Student: The target is a ferritin-like diiron domain-containing protein from Gammaproteobacteria.

Target sequence: MNTTFKTLENLLHNAIDIHHRAGLLYRSLATSTTDERCHMLLDEMAGKEDQMATLIKEFAERAQPRILNTYLQYTLEENPEDVIAAAAPEGAVTITEIGELGQKLHSYQIGLMEGALREVASGEACELLQDILQLEKAEGRAFTRRADSVYGM

Starting minibinder: MEFLEELIEEFSDLIDRIVEEYGLDDEEQESMDNFRDIFWDMIAFADDDEFEEDLREFFRFMPSFFRTVFEYDREEAIEELERMADRLLEAYRQ

Tutor: Every structure and outcome here is a computational prediction, with no laboratory measurement behind it.

Student: The first round changes binder Asn34 to Phe and Leu55 to Ile. What happens?

Tutor: Predicted affinity is much higher, and this becomes the running best. The starting design has no reliable placement on the target; now Phe34, in the binder's second helix, lies against target Gln51, Met52, Leu55 and Glu139. The ring plausibly covers greasy surface that a small amide cannot. Binder Ile55 makes no consistent target contact, but the two substitutions arrive together, so neither gets sole credit.

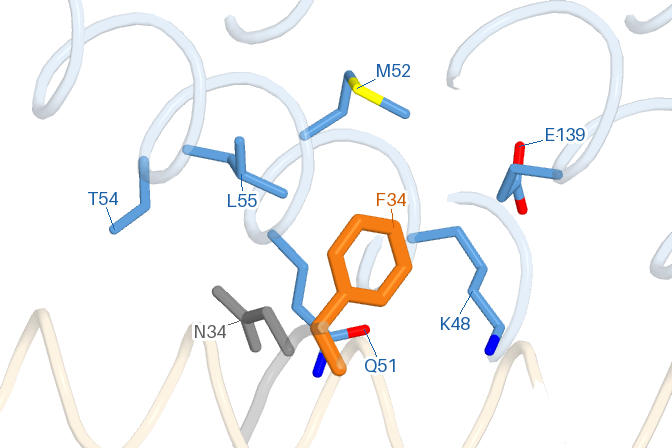
Binder Asn34 to Phe near target Gln51, Met52, Leu55 and Glu139, with the old side chain gray, the new one orange and target residues blue. Only one of the repeated predictions is pictured each time, with dashes for its possible hydrogen bonds; the discussion ignores those that don't recur across predictions.

Student: What about Phe58 to Ile, in the binder's third helix?

Tutor: It ranks far worse, with no dependable binding arrangement. Phe58 only grazes target Leu135, so that contact hardly explains the drop. Isoleucine's branching near the backbone may suit this helix poorly.

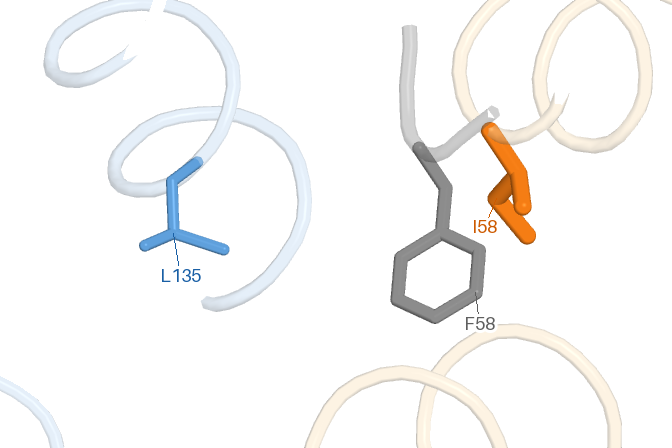
Binder Phe58 to Ile beside target Leu135.

Student: And binder Phe45 to Leu?

Tutor: Predicted binding is sharply reduced. From a loop, Phe45 rests on target Arg145, Arg146 and Ser149, whereas the leucine variant cannot be placed with confidence. Aromatic faces pair well with arginine, which leucine probably cannot imitate.

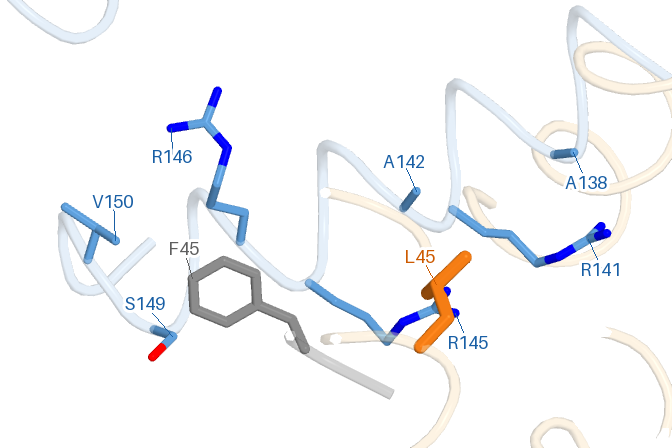
Binder Phe45 to Leu, overlaid on the earlier pose, near target Arg145, Arg146 and Ser149.

Student: How does Phe45 to Ile compare?

Tutor: It also underperforms badly in silico, leaving the complex uncertain. Hydrophobicity alone seems insufficient beside those target arginines.

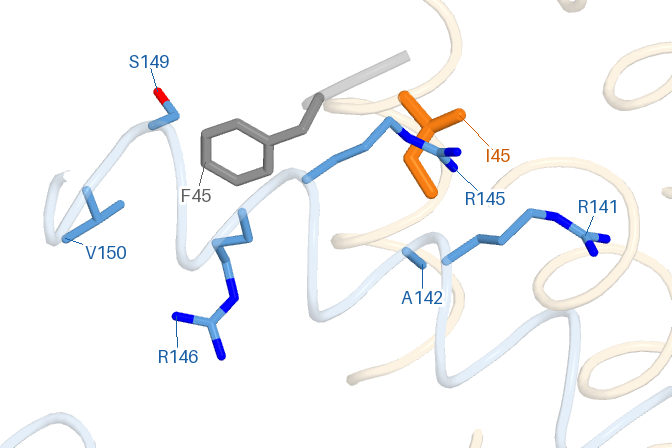
Binder Phe45 to Ile, superimposed on the earlier pose, by target Arg145 and Arg146.

Student: Next is binder Phe34 to Tyr.

Tutor: That is expected to reduce affinity greatly. Phenylalanine's fit against target Gln51, Met52, Leu55 and Glu139 gives way to an uncertain pose. Tyrosine adds just a hydroxyl, so the site may lack room or a hydrogen-bonding partner for it.

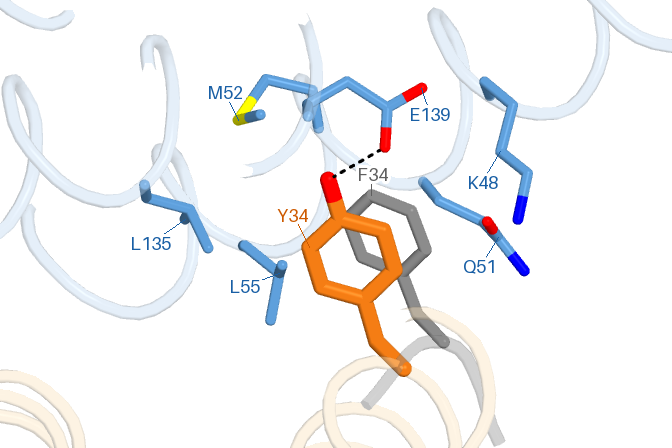
Binder Phe34 to Tyr among target Gln51, Met52, Leu55 and Glu139.

Student: What does Val69 to Gln do, in the binder's third helix?

Tutor: Predicted affinity is far lower. Val69 nestles against target Glu58 and Arg62. Glutamine could in principle hydrogen-bond to either, yet no convincing complex emerges, perhaps because it is too long.

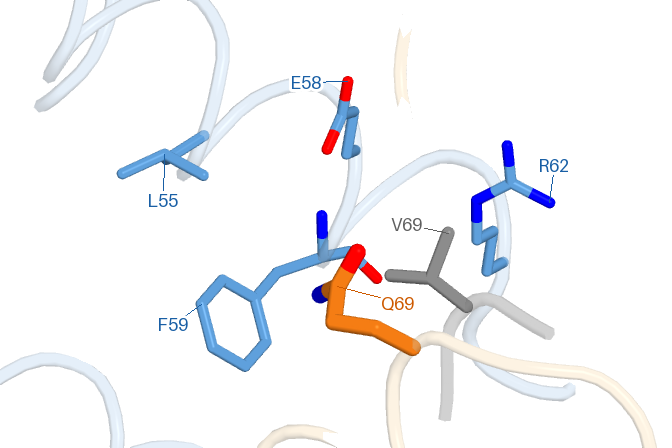
Binder Val69 to Gln near target Glu58 and Arg62.

Student: And Glu30 to Tyr, in the binder's second helix?

Tutor: It ranks worse. Glu30 only brushes target Gln51 and Thr54, while tyrosine leans fully on both. The contacts don't explain the loss, but they show that touching more of the target need not help.

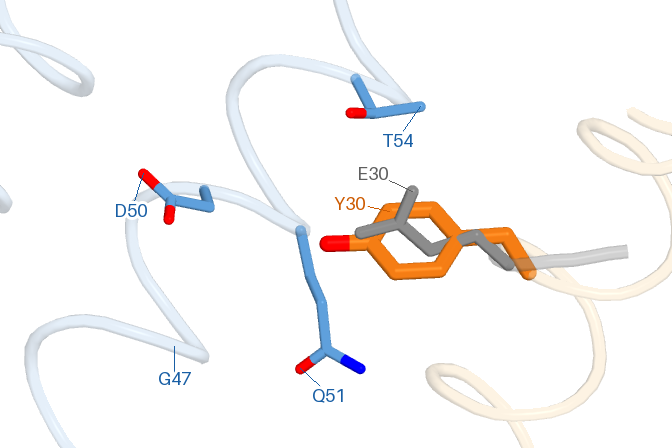
Binder Glu30 to Tyr beside target Gln51 and Thr54.

Student: This round has Glu57 to Asp, in the binder's third helix.

Tutor: Predicted binding is improved, making this the running best. Aspartate keeps glutamate's contact with target Gln134 and adds a salt bridge to target Arg141. Binder Glu53 now pairs with that arginine too. The shorter side chain probably positions its negative charge better.

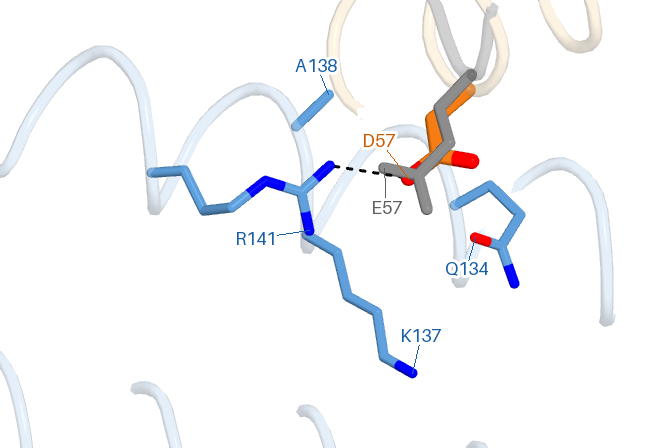
Binder Glu57 to Asp near target Gln134 and Arg141.

Student: What about binder Glu28 to Lys together with Glu30 to Met?

Tutor: The pair ranks much worse. Glu28, though near target Glu58, forms a salt bridge with target Arg62; lysine instead puts a positive charge beside that arginine. Met30 just skims target Thr54. Elsewhere, contacts shift, with binder Ile38 and Asp41 losing packing. Charge reversal is a plausible culprit, though it isn't tested alone.

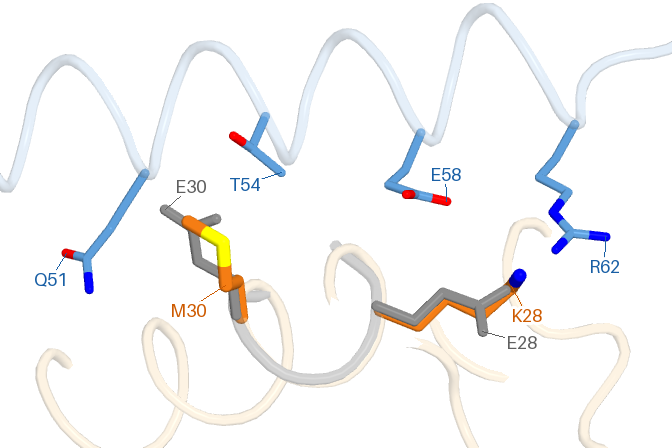
Binder Glu28 to Lys and Glu30 to Met, with target Gln51, Thr54, Glu58 and Arg62.

Student: How does binder Val69 to Leu fare?

Tutor: It underperforms heavily in silico. Valine packs against target Glu58 and Arg62, with a backbone hydrogen bond to the latter, but leucine yields no trustworthy pose. Since polar glutamine and nonpolar leucine both do poorly, size or shape looks like the constraint.

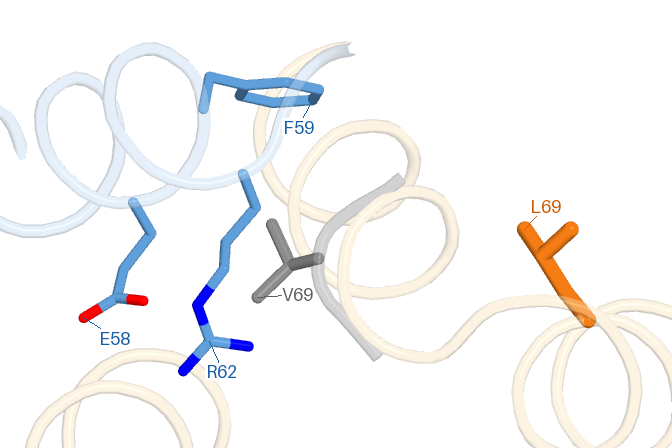
Binder Val69 to Leu, laid onto the earlier pose, near target Glu58, Phe59 and Arg62.

Student: And binder Phe45 to Arg?

Tutor: Predicted affinity is much lower, and the placement becomes unreliable. In the running best, Phe45 contacts target Arg145, Arg146, Ser149 and Val150, with a backbone hydrogen bond to Arg145. Like leucine and isoleucine, arginine lacks an aromatic ring, and its charge probably adds repulsion.

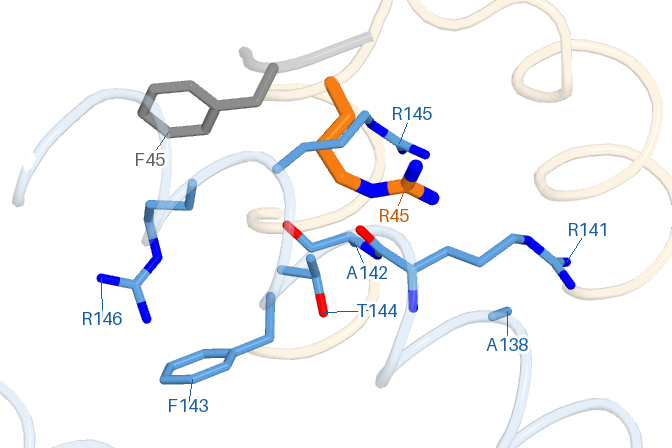
Binder Phe45 to Arg, overlaid on the earlier pose, near target Arg141, Arg145 and Arg146.

Student: What happens with Arg60 to Gly, in the binder's third helix?

Tutor: It outperforms the running best in silico and takes its place. Arg60 hydrogen-bonds to target Gln130 and forms a salt bridge with target Asp131, while glycine only grazes Asp131 and Gln134. Binder Phe34 also loses contact with target Leu55. These losses don't explain the gain; possibly removing a bulky side chain lets the helix settle more comfortably.

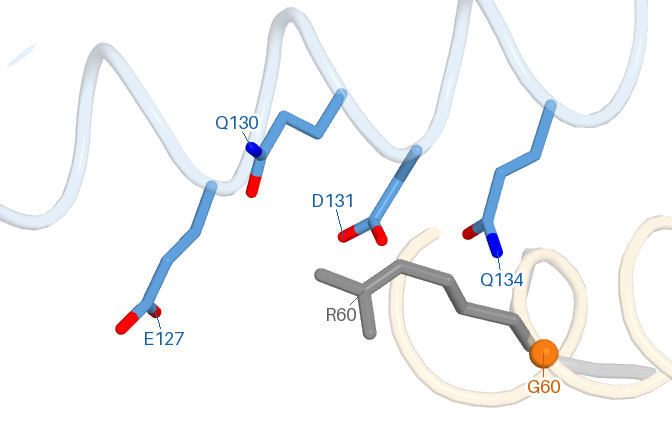
Binder Arg60 to Gly near target Gln130, Asp131 and Gln134.

Student: Now take binder Arg17 to Asp with Ser31 to Asn.

Tutor: Together they are expected to reduce affinity substantially. Position 17, in the first helix, has no consistent target contact either way. Asn31, in the second, keeps serine's hydrogen bond to target Glu58 and adds contact with target Leu55. Despite some new packing elsewhere, salt bridges from binder Asp25 to target Arg62 and binder Glu27 to target Lys57 vanish. The larger residue may nudge the helix, but either substitution could be responsible.

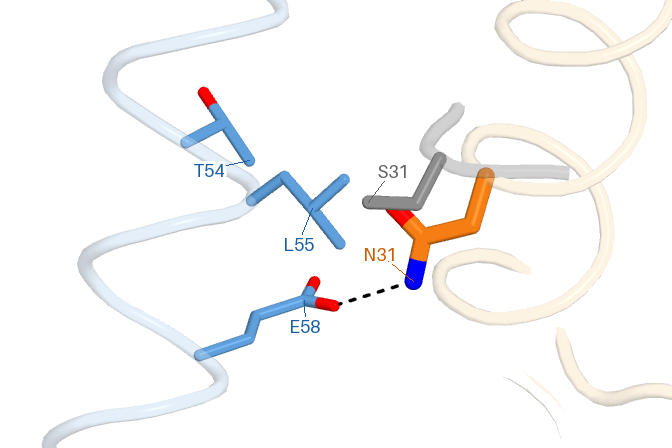
Binder Ser31 to Asn beside target Thr54, Leu55 and Glu58.

Student: And Phe51 to Asp, in the binder's third helix?

Tutor: Predicted binding is reduced. Phe51 has no lasting target contact, whereas aspartate forms salt bridges with target Arg141 and Arg145. Other contacts rearrange, however, and binder Asp25 and Glu27 again lose their bridges. Phe51 may support the binder's own fold, with its removal costing more than the new pairings return.

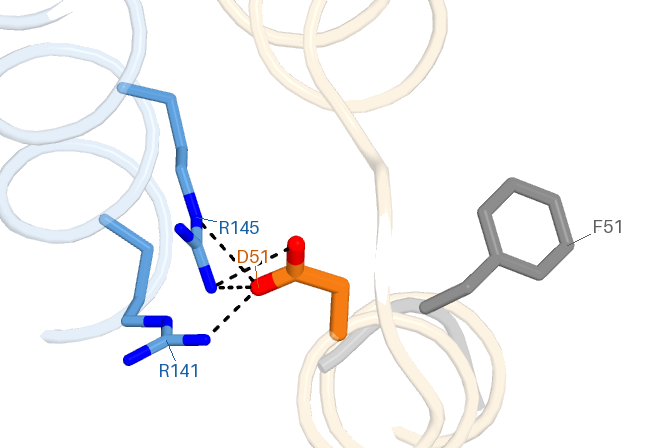
Binder Phe51 to Asp near target Arg141 and Arg145.

Student: What does binder Val69 to Leu do now that Gly60 is present?

Tutor: Again it ranks far worse. Valine's contact with target Glu58 and backbone hydrogen bond to target Arg62 give way to an unsettled complex, so the apparent preference for a compact residue persists.

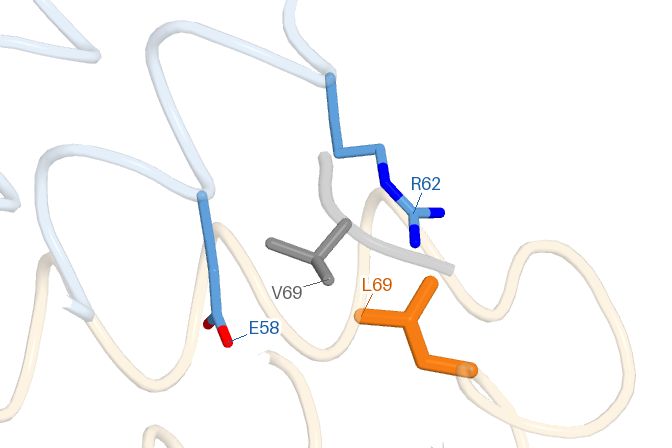
Binder Val69 to Leu, superimposed on the earlier pose, by target Glu58 and Arg62.

Student: How about binder Met42 to Leu plus Thr68 to Ser?

Tutor: Predicted affinity drops steeply, and no reliable pose remains. Met42, in the second helix, lightly touches target Ala142 and Arg145. Thr68, in the third, sits against target Phe59 and Ala63. Serine lacks the methyl group that probably suits that nonpolar patch, although leucine's branching could also matter.

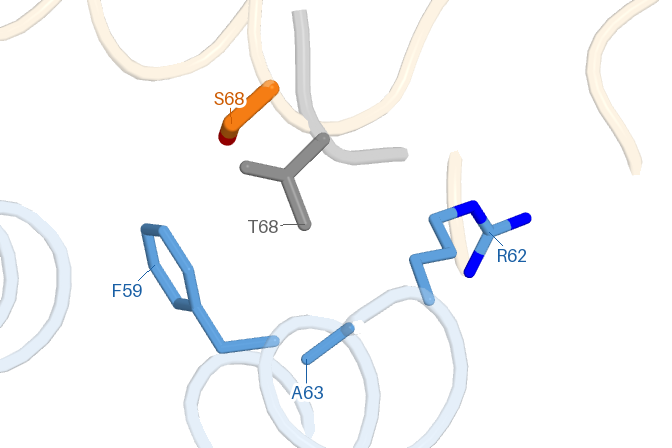
Binder Thr68 to Ser near target Phe59, Arg62 and Ala63.

Student: And binder Asp41 to Asn with Phe58 to Leu?

Tutor: Predicted binding is essentially unchanged, so the running best stays. In the second helix, Asn41 keeps aspartate's packing against target Ala142 and Arg146 but loses its salt bridges to Lys48 and Arg146. Leu58 touches target Leu135 more lightly than phenylalanine does, while binder Phe34 regains target Leu55 and binder Met42 meets target Ala138. Effects may cancel, but neither the charge at 41 nor the ring at 58 appears essential.

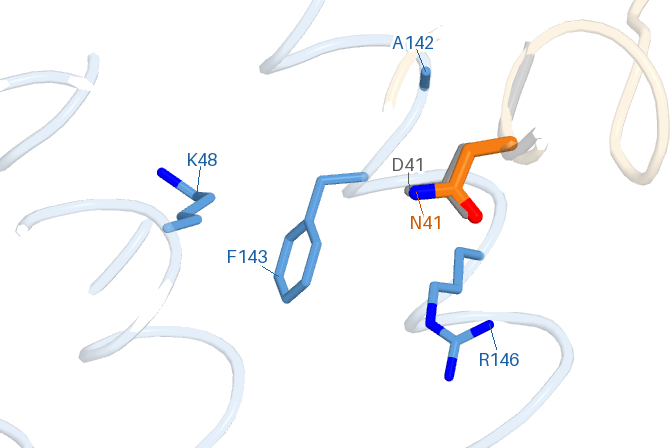
Binder Asp41 to Asn near target Lys48, Ala142 and Arg146.

Student: Which design is best overall?

Tutor: The one carrying Asn34 to Phe, Leu55 to Ile, Glu57 to Asp and Arg60 to Gly. It ranks far better than the start and has a confidently predicted interface.

Its sequence is: MEFLEELIEEFSDLIDRIVEEYGLDDEEQESMDFFRDIFWDMIAFADDDEFEEDIRDFFGFMPSFFRTVFEYDREEAIEELERMADRLLEAYRQ

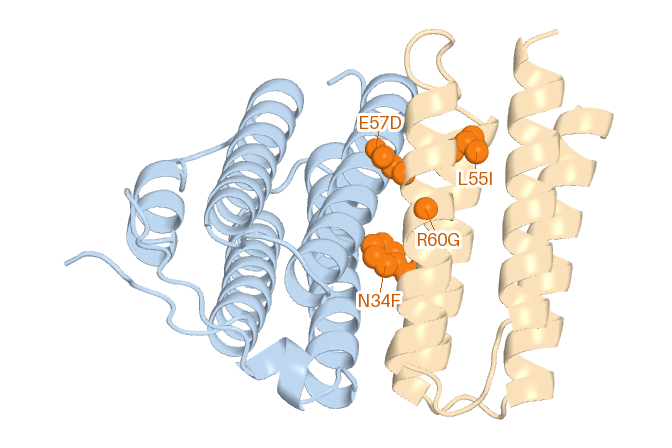
The final complex, with the target pale blue, the binder pale orange and side chains that differ from the start as orange spheres.

Student: So what does this target want from a binder?

Tutor: The predictions favor a nonpolar center flanked by acidic residues. Binder Phe34 lies against target Met52 and its neighbors, while binder Phe35, Phe61 and Phe65, never varied here, cover target Leu55, with the latter two reaching Phe59. Binder position 45 favors phenylalanine against target Arg145 and Arg146, and position 69 favors compact valine beside target Glu58 and Arg62.

On one flank, binder Glu50, Glu53, Asp54 and Asp57 engage target Arg141 and Arg145 between them. On the other, binder Asp25 and Glu28 pair with target Arg62, and binder Glu27 with target Lys57. Binder position 60 does better with glycine than arginine.

In the binder, the predictions argue against tyrosine at 30 or 34, leucine, isoleucine or arginine at 45, aspartate at 51, isoleucine at 58 and longer side chains at 69. Glu28, Ser31 and Thr68 seem worth keeping, though each is changed only in a pair. Extra contacts, even salt bridges, do not by themselves mean higher predicted affinity.